Biochemist: The target is Archease from a Candidatus Woesearchaeota archaeon: MEKYRFFEHTADMKFQAYGKSLEEAFSNAALALTDVIVEVKEVEQIIKKEIIIESEDKKALLYDFLEKFLYFMDAEHFVISKIISLNIEKGKKFRLTANVSGNVGLDKYSFKRHVKAVTYNDMIIDEKPENVMIQVVLDL

The starting minibinder is: MSEIERALDEIYARIKELDPEKAKVHAKIVALGRKEGNMEGALEAARSLLKRVEQKAEYRRERRQ

Predicted structure:
């Protein structure tokens, strides 16, 4: 007879982000990630940052882009408010350049959820003309 | 050396082996934790970073098959 049992209590978050272009969908994915962590609409536009990333394929590019915001939170307490501009170019690798604004706010903004990682699990990038969809699963 | 610092050193070594550029990120996480007196938070962030480094390495291996 079993004496006791544990149940895994996991909080994964799945979201979809949309745009008329890949750049817009990436931008909205970054805002969705931030909105899991804080109330993104309350974040002040005080500090600007430039993000430059190169990755071998679009899913790796998305992963690396979203991971940058986890780094900002963990290493700098920085959260974004807005994606000012975002451009994706394809050469030998995909190159993403973004300008973002936000603020440092350890005690300023209400903390909602902690995000441990972006995952490749069930990641989708569906590119149709004027109708791009991105799906991401976060590990909380 | 505390238990936390030992764990951070082990995480650093694993990150450096898998993705040396992310070792710089680990160093920034630890430095912020020391500045703020929050080494438990630094350890949690470092563990999360290692998990992401491992996921990226696995993704690349699977793509190459």
């Amino acid at each position: 007879m079993e004496k006791y049992r544990f149940f895994e209590h996991t909080a994964d978050m799945k979201f979809q982000a949309y745009g008329k272009s890949l750049e817009e969908a990436f931008s909205n994915a970054a805002l969705a990630l931030t909105d899991v962590i804080v109330e993104v609409k309350e974040v002040e536009q005080i500090i600007k940052k430039e993000i430059i990333i190169e990755s071998e394929d679009k899913k790796a590019l998305l992963y690396d882009f979203l991971e940058k915001f986890l780094y900002f939170m963990d290493a700098e307490h920085f959260v974004i408010s807005k994606i000012i501009s975002l451009n994706i170019e394809k050469g030998k690798k995909f190159r993403l350049t973004a300008n973002v604004s936000g603020n440092v706010g350890l005690d300023k903004y209400s903390f909602k959820r902690h995000v441990k990682a972006v995952t490749y699990n069930d990641m989708i990038i569906d590119e149709k003309p004027e109708n791009v969809m991105i799906q991401v699963v976060l590990d909380l | 050396m505390s238990e936390i610092e030992r764990a951070l050193d082990e995480i650093y070594a694993r990150i450096k082996e898998l993705d040396p550029e992310k070792a710089k990120v680990h160093a920034k996480i630890v430095a912020l934790g020391r500045k703020e007196g929050n080494m438990e938070g630094a350890l949690e962030a470092a563990r999360s970073l290692l998990k992401r480094v491992e996921q990226k390495a696995e993704y690349r291996r699977e793509r190459r098959q």

Structural biologist: Every structure and outcome here is a computed prediction, with nothing measured in a lab.

Biochemist: The first step makes A45G and K56I in binder helix 3, where Ala45 touches target Asp74 and Lys56 salt-bridges target Asp64. Does the variant bind more tightly than the start?

Structural biologist: No, far less tightly, by prediction. No reliable complex emerges. Glycine may loosen the helix while isoleucine forfeits a charge pair. The start remains our baseline.

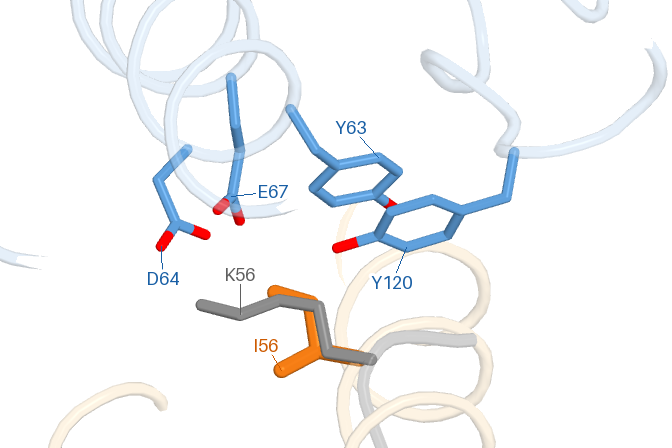
K56I near target Tyr63, Asp64, Glu67 and Tyr120, with the old side chain gray, the new orange and target residues blue. Only one of the repeated predictions is pictured each time, with dashes for its possible hydrogen bonds; the text counts only contacts that most of the models share.

Biochemist: Binder Glu36 hydrogen-bonds to target His77, and binder Glu44 grazes target His114. How does E36L with E44K change binding?

Structural biologist: It erodes predicted binding. Leu36 meets target Leu106 instead, and Lys44 rests against target His114. These contacts may not repay the lost hydrogen bond.

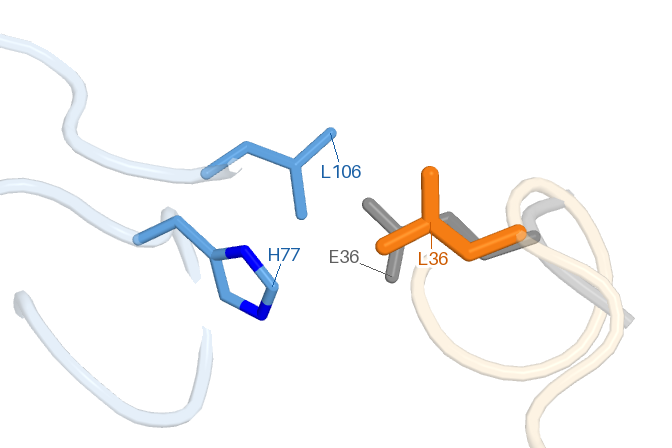
E36L beside target His77 and Leu106.

Biochemist: Target Asp57 takes a hydrogen bond from binder Tyr59 and a salt bridge from binder Arg63. With Y59F and R63H, would binding suffer?

Structural biologist: Yes, it is expected to. Phe59 still touches target Tyr120, but His63 has no stable partner. Releasing Asp57 probably explains the cost.

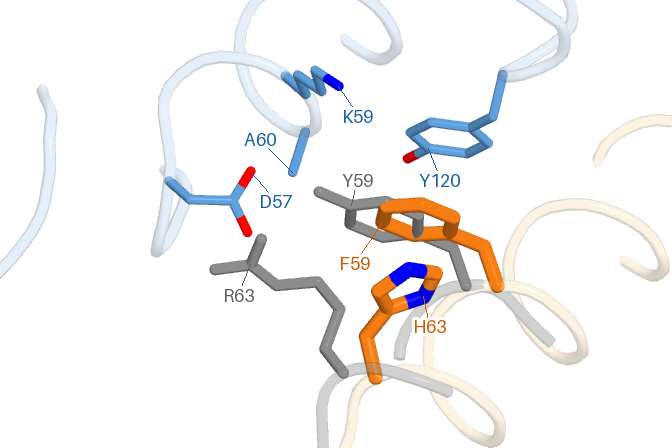
Y59F and R63H near target Asp57 and Tyr120.

Biochemist: What's the verdict on K22R with K56P? Binder Lys22 brushes target Glu67, and Lys56 pairs with target Asp64.

Structural biologist: Unfavourable, with much weaker predicted binding and no dependable placement. Proline plausibly disrupts helix 3, though neither change is isolated.

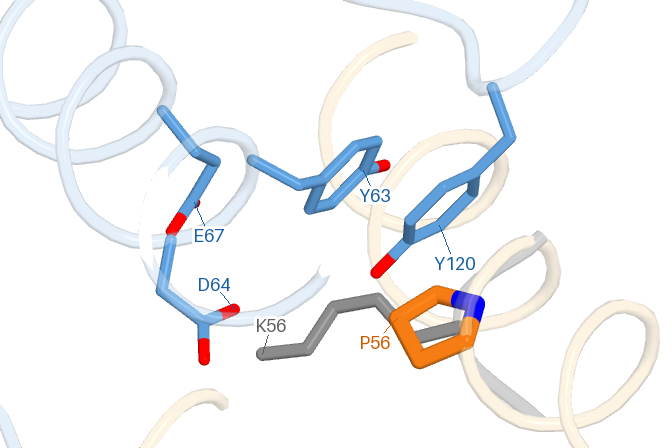
K56P near target Tyr63, Asp64 and Glu67.

Biochemist: Binder Arg52 salt-bridges target Glu67 and bonds to target Lys116's backbone, while Glu36 holds target His77. Claim: E36W with R52Y binds about as well as the baseline. True or false?

Structural biologist: False; it is predicted to bind far worse. Its position is uncertain, but aromatic rings seem unlikely to reproduce those polar links.

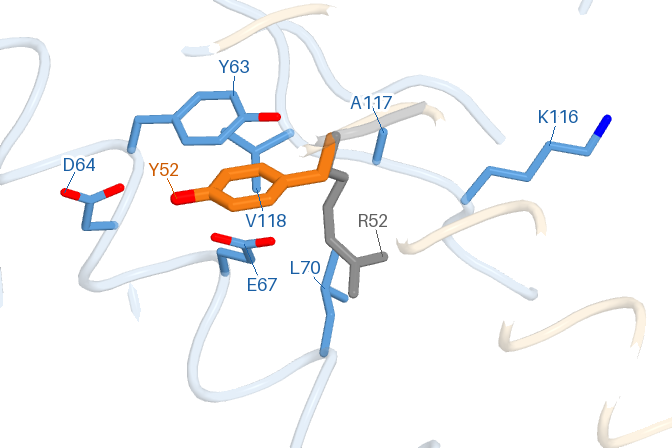
R52Y, laid onto the earlier design's pose, near target Glu67, Leu70 and Lys116.

Biochemist: Binder Lys22 skims target Glu67, and Ala45 lies against target Asp74. Statement: K22D with A45L would impair recognition. True?

Structural biologist: Not true; predicted recognition improves greatly, making this the baseline. Leu45 may fill the space against Asp74 better. Yet Asp22 sits near the similarly charged Glu67, and binder Lys56 loses its salt bridge, so the contacts explain little and neither change earns sole credit.

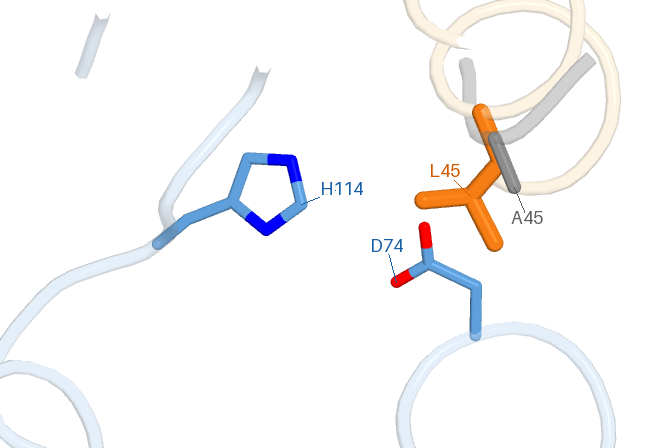
A45L beside target Asp74 and His114.

Biochemist: Binder Ser48, in helix 3, leans on target Lys116. Does S48N bind more tightly than the baseline?

Structural biologist: Yes, more tightly in the prediction, and it is carried forward. Asn48 keeps that contact and adds a hydrogen bond to target His114, probably because its amide reaches farther than serine's hydroxyl.

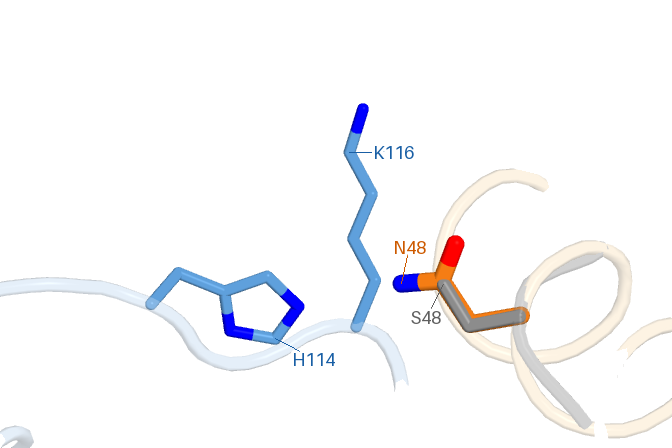
S48N beside target His114 and Lys116.

Biochemist: Binder Lys24, in helix 2, has no lasting target contact. Briefly, how does K24E change binding?

Structural biologist: It leaves predicted binding about as is, and isn't kept. Glu24 finds no partner either, which probably makes the charge reversal harmless.

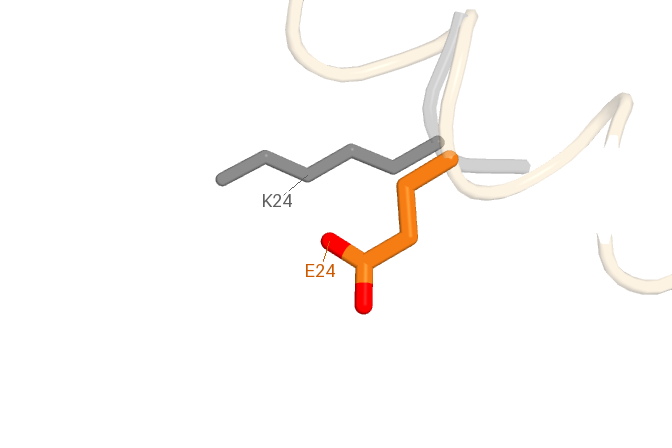
K24E, with no target residue close enough to draw.

Biochemist: Binder Tyr59 and Arg63 both hold target Asp57. If Y59R and R63K were made, would binding suffer?

Structural biologist: No, it is expected to hold steady, and the baseline stays. Lys63 hardly reaches Asp57, but Arg59 salt-bridges it and touches target Tyr120, apparently compensating.

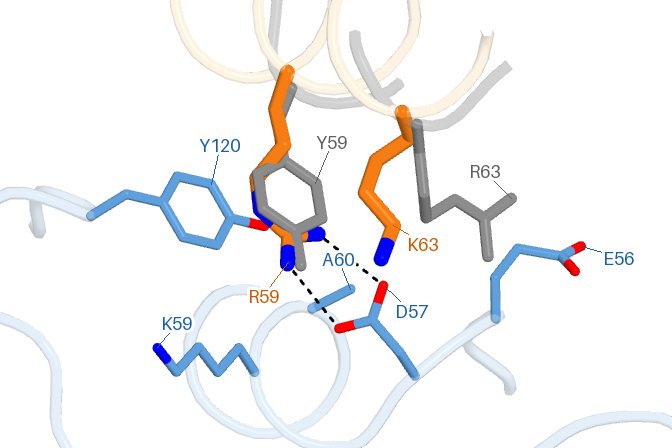
Y59R and R63K near target Asp57 and Tyr120.

Biochemist: What's the verdict on R47E? Binder Arg47, in helix 3, has no consistent target partner.

Structural biologist: Neutral. Predicted binding is essentially unchanged, so Arg47 stays. Glu47 also makes no lasting contact, suggesting this position lies outside the interface.

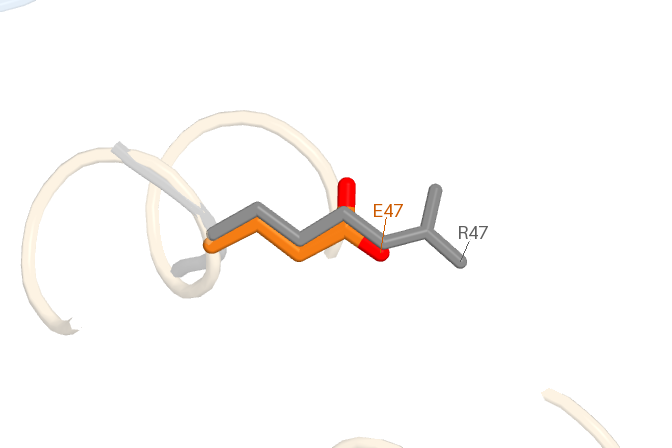
R47E, with no target residue close enough to draw.

Biochemist: Binder Glu36, in helix 2, bonds to target His77. Claim: E36K and the baseline bind about equally. True or false?

Structural biologist: False; the variant is predicted to bind worse. Lys36 still touches His77 but loses the hydrogen bond. The histidine seems to want an acceptor, which lysine's side chain cannot supply.

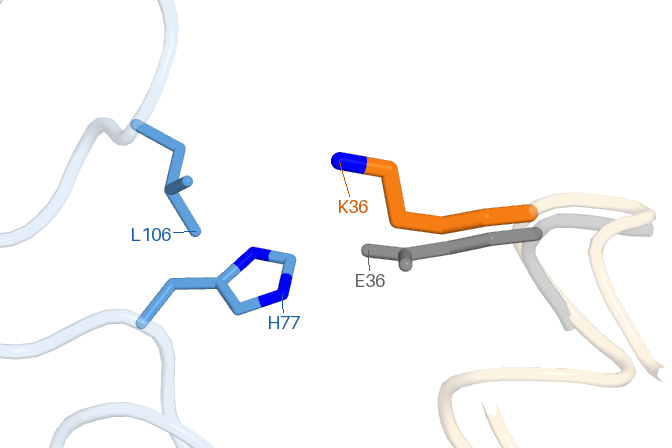
E36K beside target His77 and Leu106.

Biochemist: Binder Gln55 bonds to target Val118's backbone, and Tyr59 to target Asp57. Statement: Q55M with Y59L would impair recognition. True?

Structural biologist: True, predicted recognition is severely impaired. Met55 meets target Tyr63 and Leu59 meets target Tyr120, but that packing apparently cannot replace both hydrogen bonds.

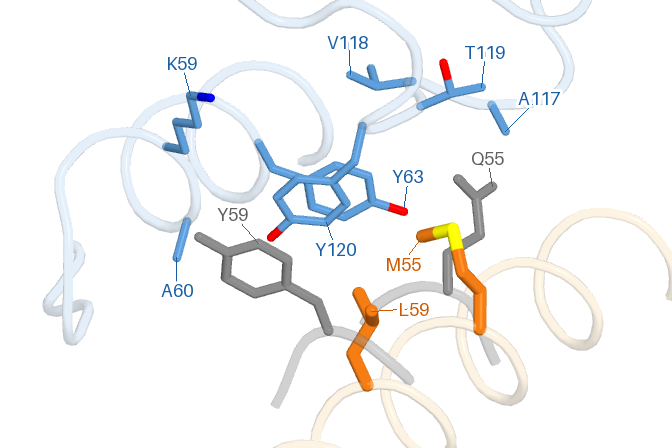
Q55M and Y59L near target Tyr63, Val118 and Tyr120.

Biochemist: E36Y and Y59W replace the binder's hydrogen-bond partners for target His77 and Asp57. Does this variant bind more tightly?

Structural biologist: No, far less tightly, as modelled. Tyr36 touches His77 without bonding. Trp59 still bonds to Asp57, but now lies against target Lys59 and Tyr120. The lost bond and the extra bulk could both contribute.

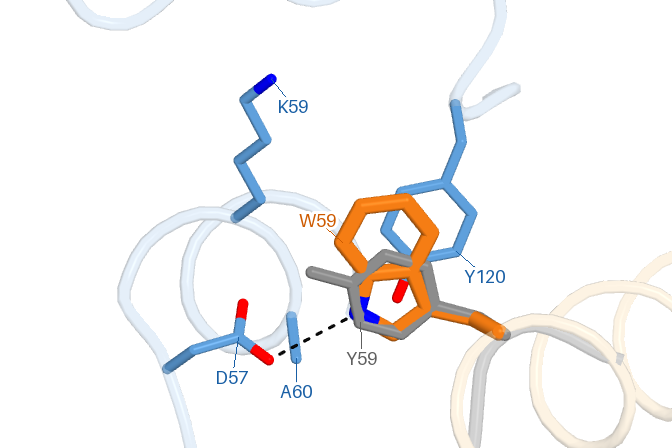
Y59W near target Asp57, Lys59 and Tyr120.

Biochemist: Binder Asn48 bonds to target His114, and Arg63 pairs with target Asp57. What does N48W with R63Y do to binding?

Structural biologist: It sharply erodes predicted binding, leaving no trustworthy arrangement to inspect. Tryptophan may crowd its site, while tyrosine lacks the charge for a salt bridge.

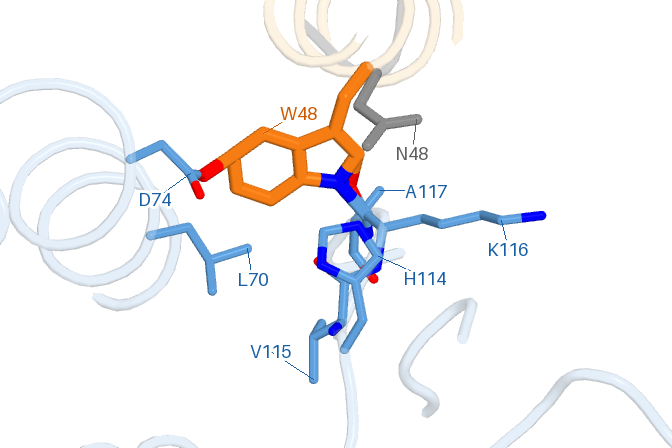
N48W near target Asp74, His114 and Lys116.

Biochemist: Binder Asp22 sits near target Glu67, and Gln55 bonds to target Val118. With D22A and Q55G, would binding suffer?

Structural biologist: Yes, heavily, the prediction says. Ala22 just grazes target Tyr71, Gly55 loses touch, and binder Tyr59 releases target Asp57. Removing the glutamine side chain may outweigh any relief of charge repulsion.

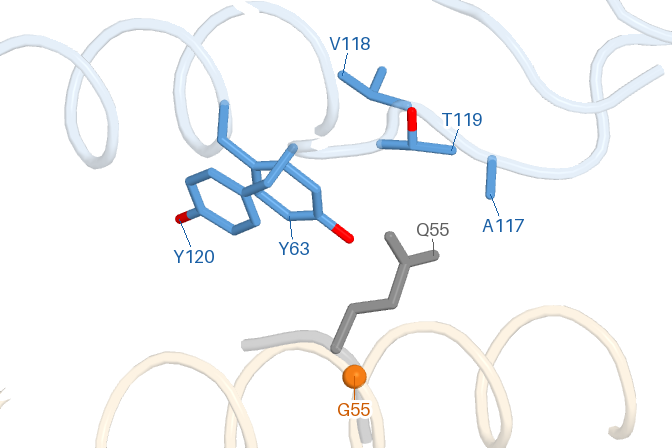
Q55G near target Tyr63, Val118 and Tyr120.

Biochemist: What's the verdict on K24E with Q55G? Binder Lys24 has no stable partner, while Gln55 holds target Val118's backbone.

Structural biologist: Unfavourable, with far weaker computed binding. Glu24 remains unengaged, and Gly55 only brushes target Tyr120. Since K24E alone is neutral, glycine is the likely cause, through lost contact or a floppier helix.

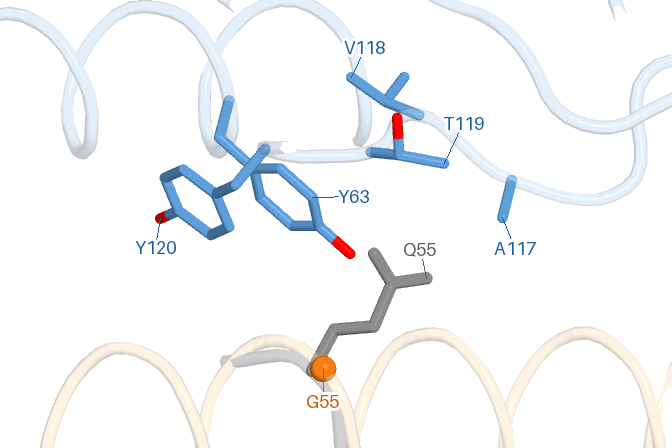
Q55G beside target Val118, Thr119 and Tyr120.

Biochemist: Binder Val25 touches target Tyr71, and Gln55 has that same backbone bond. Claim: V25A with Q55I binds about as well as the baseline. True or false?

Structural biologist: False; it is predicted to bind better and becomes the baseline. Ala25 still touches Tyr71, while Ile55 nestles against target Tyr63 and Tyr120. Binder Arg52 also gains a salt bridge to target Asp74. Nonpolar packing on those rings may more than replace the hydrogen bond, though the changes aren't separated.

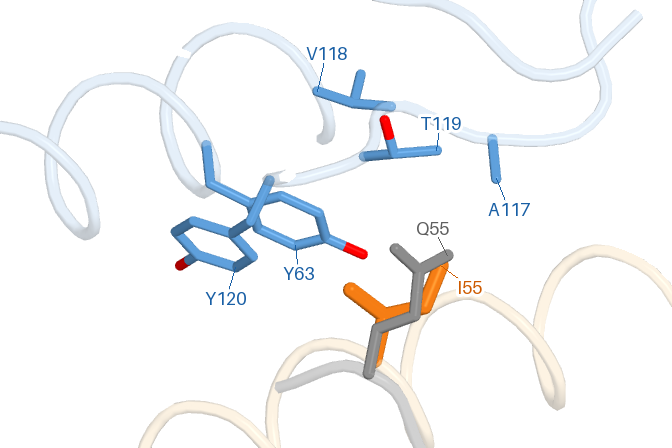
Q55I near target Tyr63, Val118 and Tyr120.

Biochemist: Binder Arg52 now pairs with target Glu67 and Asp74, bonds to target Lys116's backbone and touches target Leu70 and Ala117. Statement: R52L would impair recognition. True?

Structural biologist: True, predicted recognition falls steeply, and no convincing complex remains. Leucine offers packing but neither charge nor side-chain hydrogen bonds, so arginine's polar network appears central.

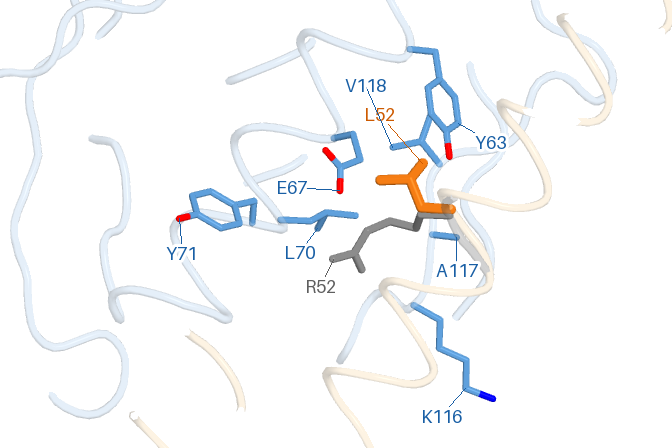
R52L, laid onto the earlier design's pose, near target Glu67, Leu70 and Lys116.

Biochemist: Binder Asn48 bonds to target His114, and Ile55 rests on target Tyr63 and Tyr120. Does N48S with I55G bind more tightly?

Structural biologist: No, far less tightly by prediction. Ser48 keeps touching target Lys116 but loses the bond, and Gly55 scarcely reaches Tyr120. Both losses probably matter, consistent with earlier steps.

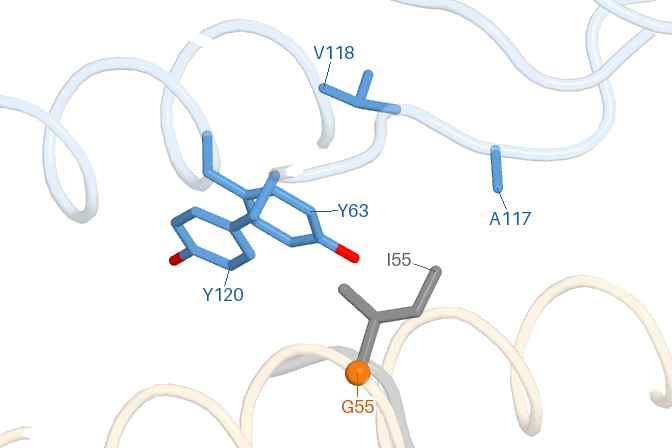
I55G near target Tyr63 and Tyr120.

Biochemist: Which design comes out best overall?

Structural biologist: The one carrying K22D, V25A, A45L, S48N and Q55I, predicted to bind far better than the start: MSEIERALDEIYARIKELDPEDAKAHAKIVALGRKEGNMEGALELARNLLKRVEIKAEYRRERRQ

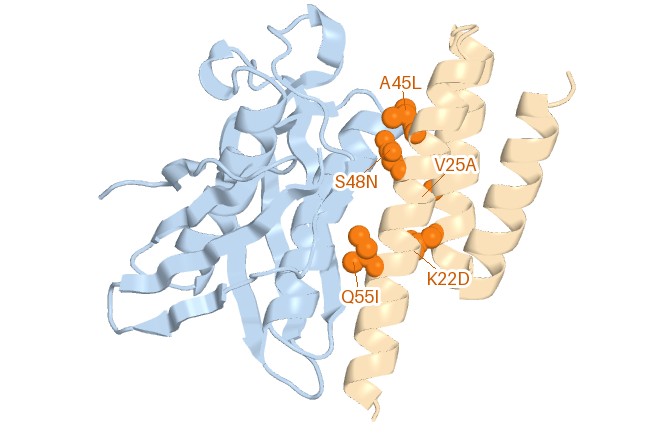
The final complex, with the target pale blue, the binder pale orange and side chains that differ from the start as orange spheres.

Biochemist: What does this target want from a binder?

Structural biologist: Along binder helix 3, the predictions favor Arg52 pairing with target Glu67 and Asp74, Asn48 bonding to target His114, and polar or positive partners for target Asp57 at positions 59 and 63. Leu45 against target Asp74 and Ile55 against target Tyr63 and Tyr120 belong to favored pairs of changes, though neither is tested alone.

On helix 2, they favor an acceptor such as Glu36 for target His77. Binder Ile29 and Leu32 pack around target Ala75, and binder Lys51 pairs with target Asp139, but these are never varied. Charge reversals at binder positions 24 and 47 make little difference.

The predictions argue against replacing Arg52 or Glu36, abandoning target Asp57, or putting glycine at 55. Less certainly, because they come with other changes, they also disfavor glycine at 45, tryptophan at 48 and proline at 56.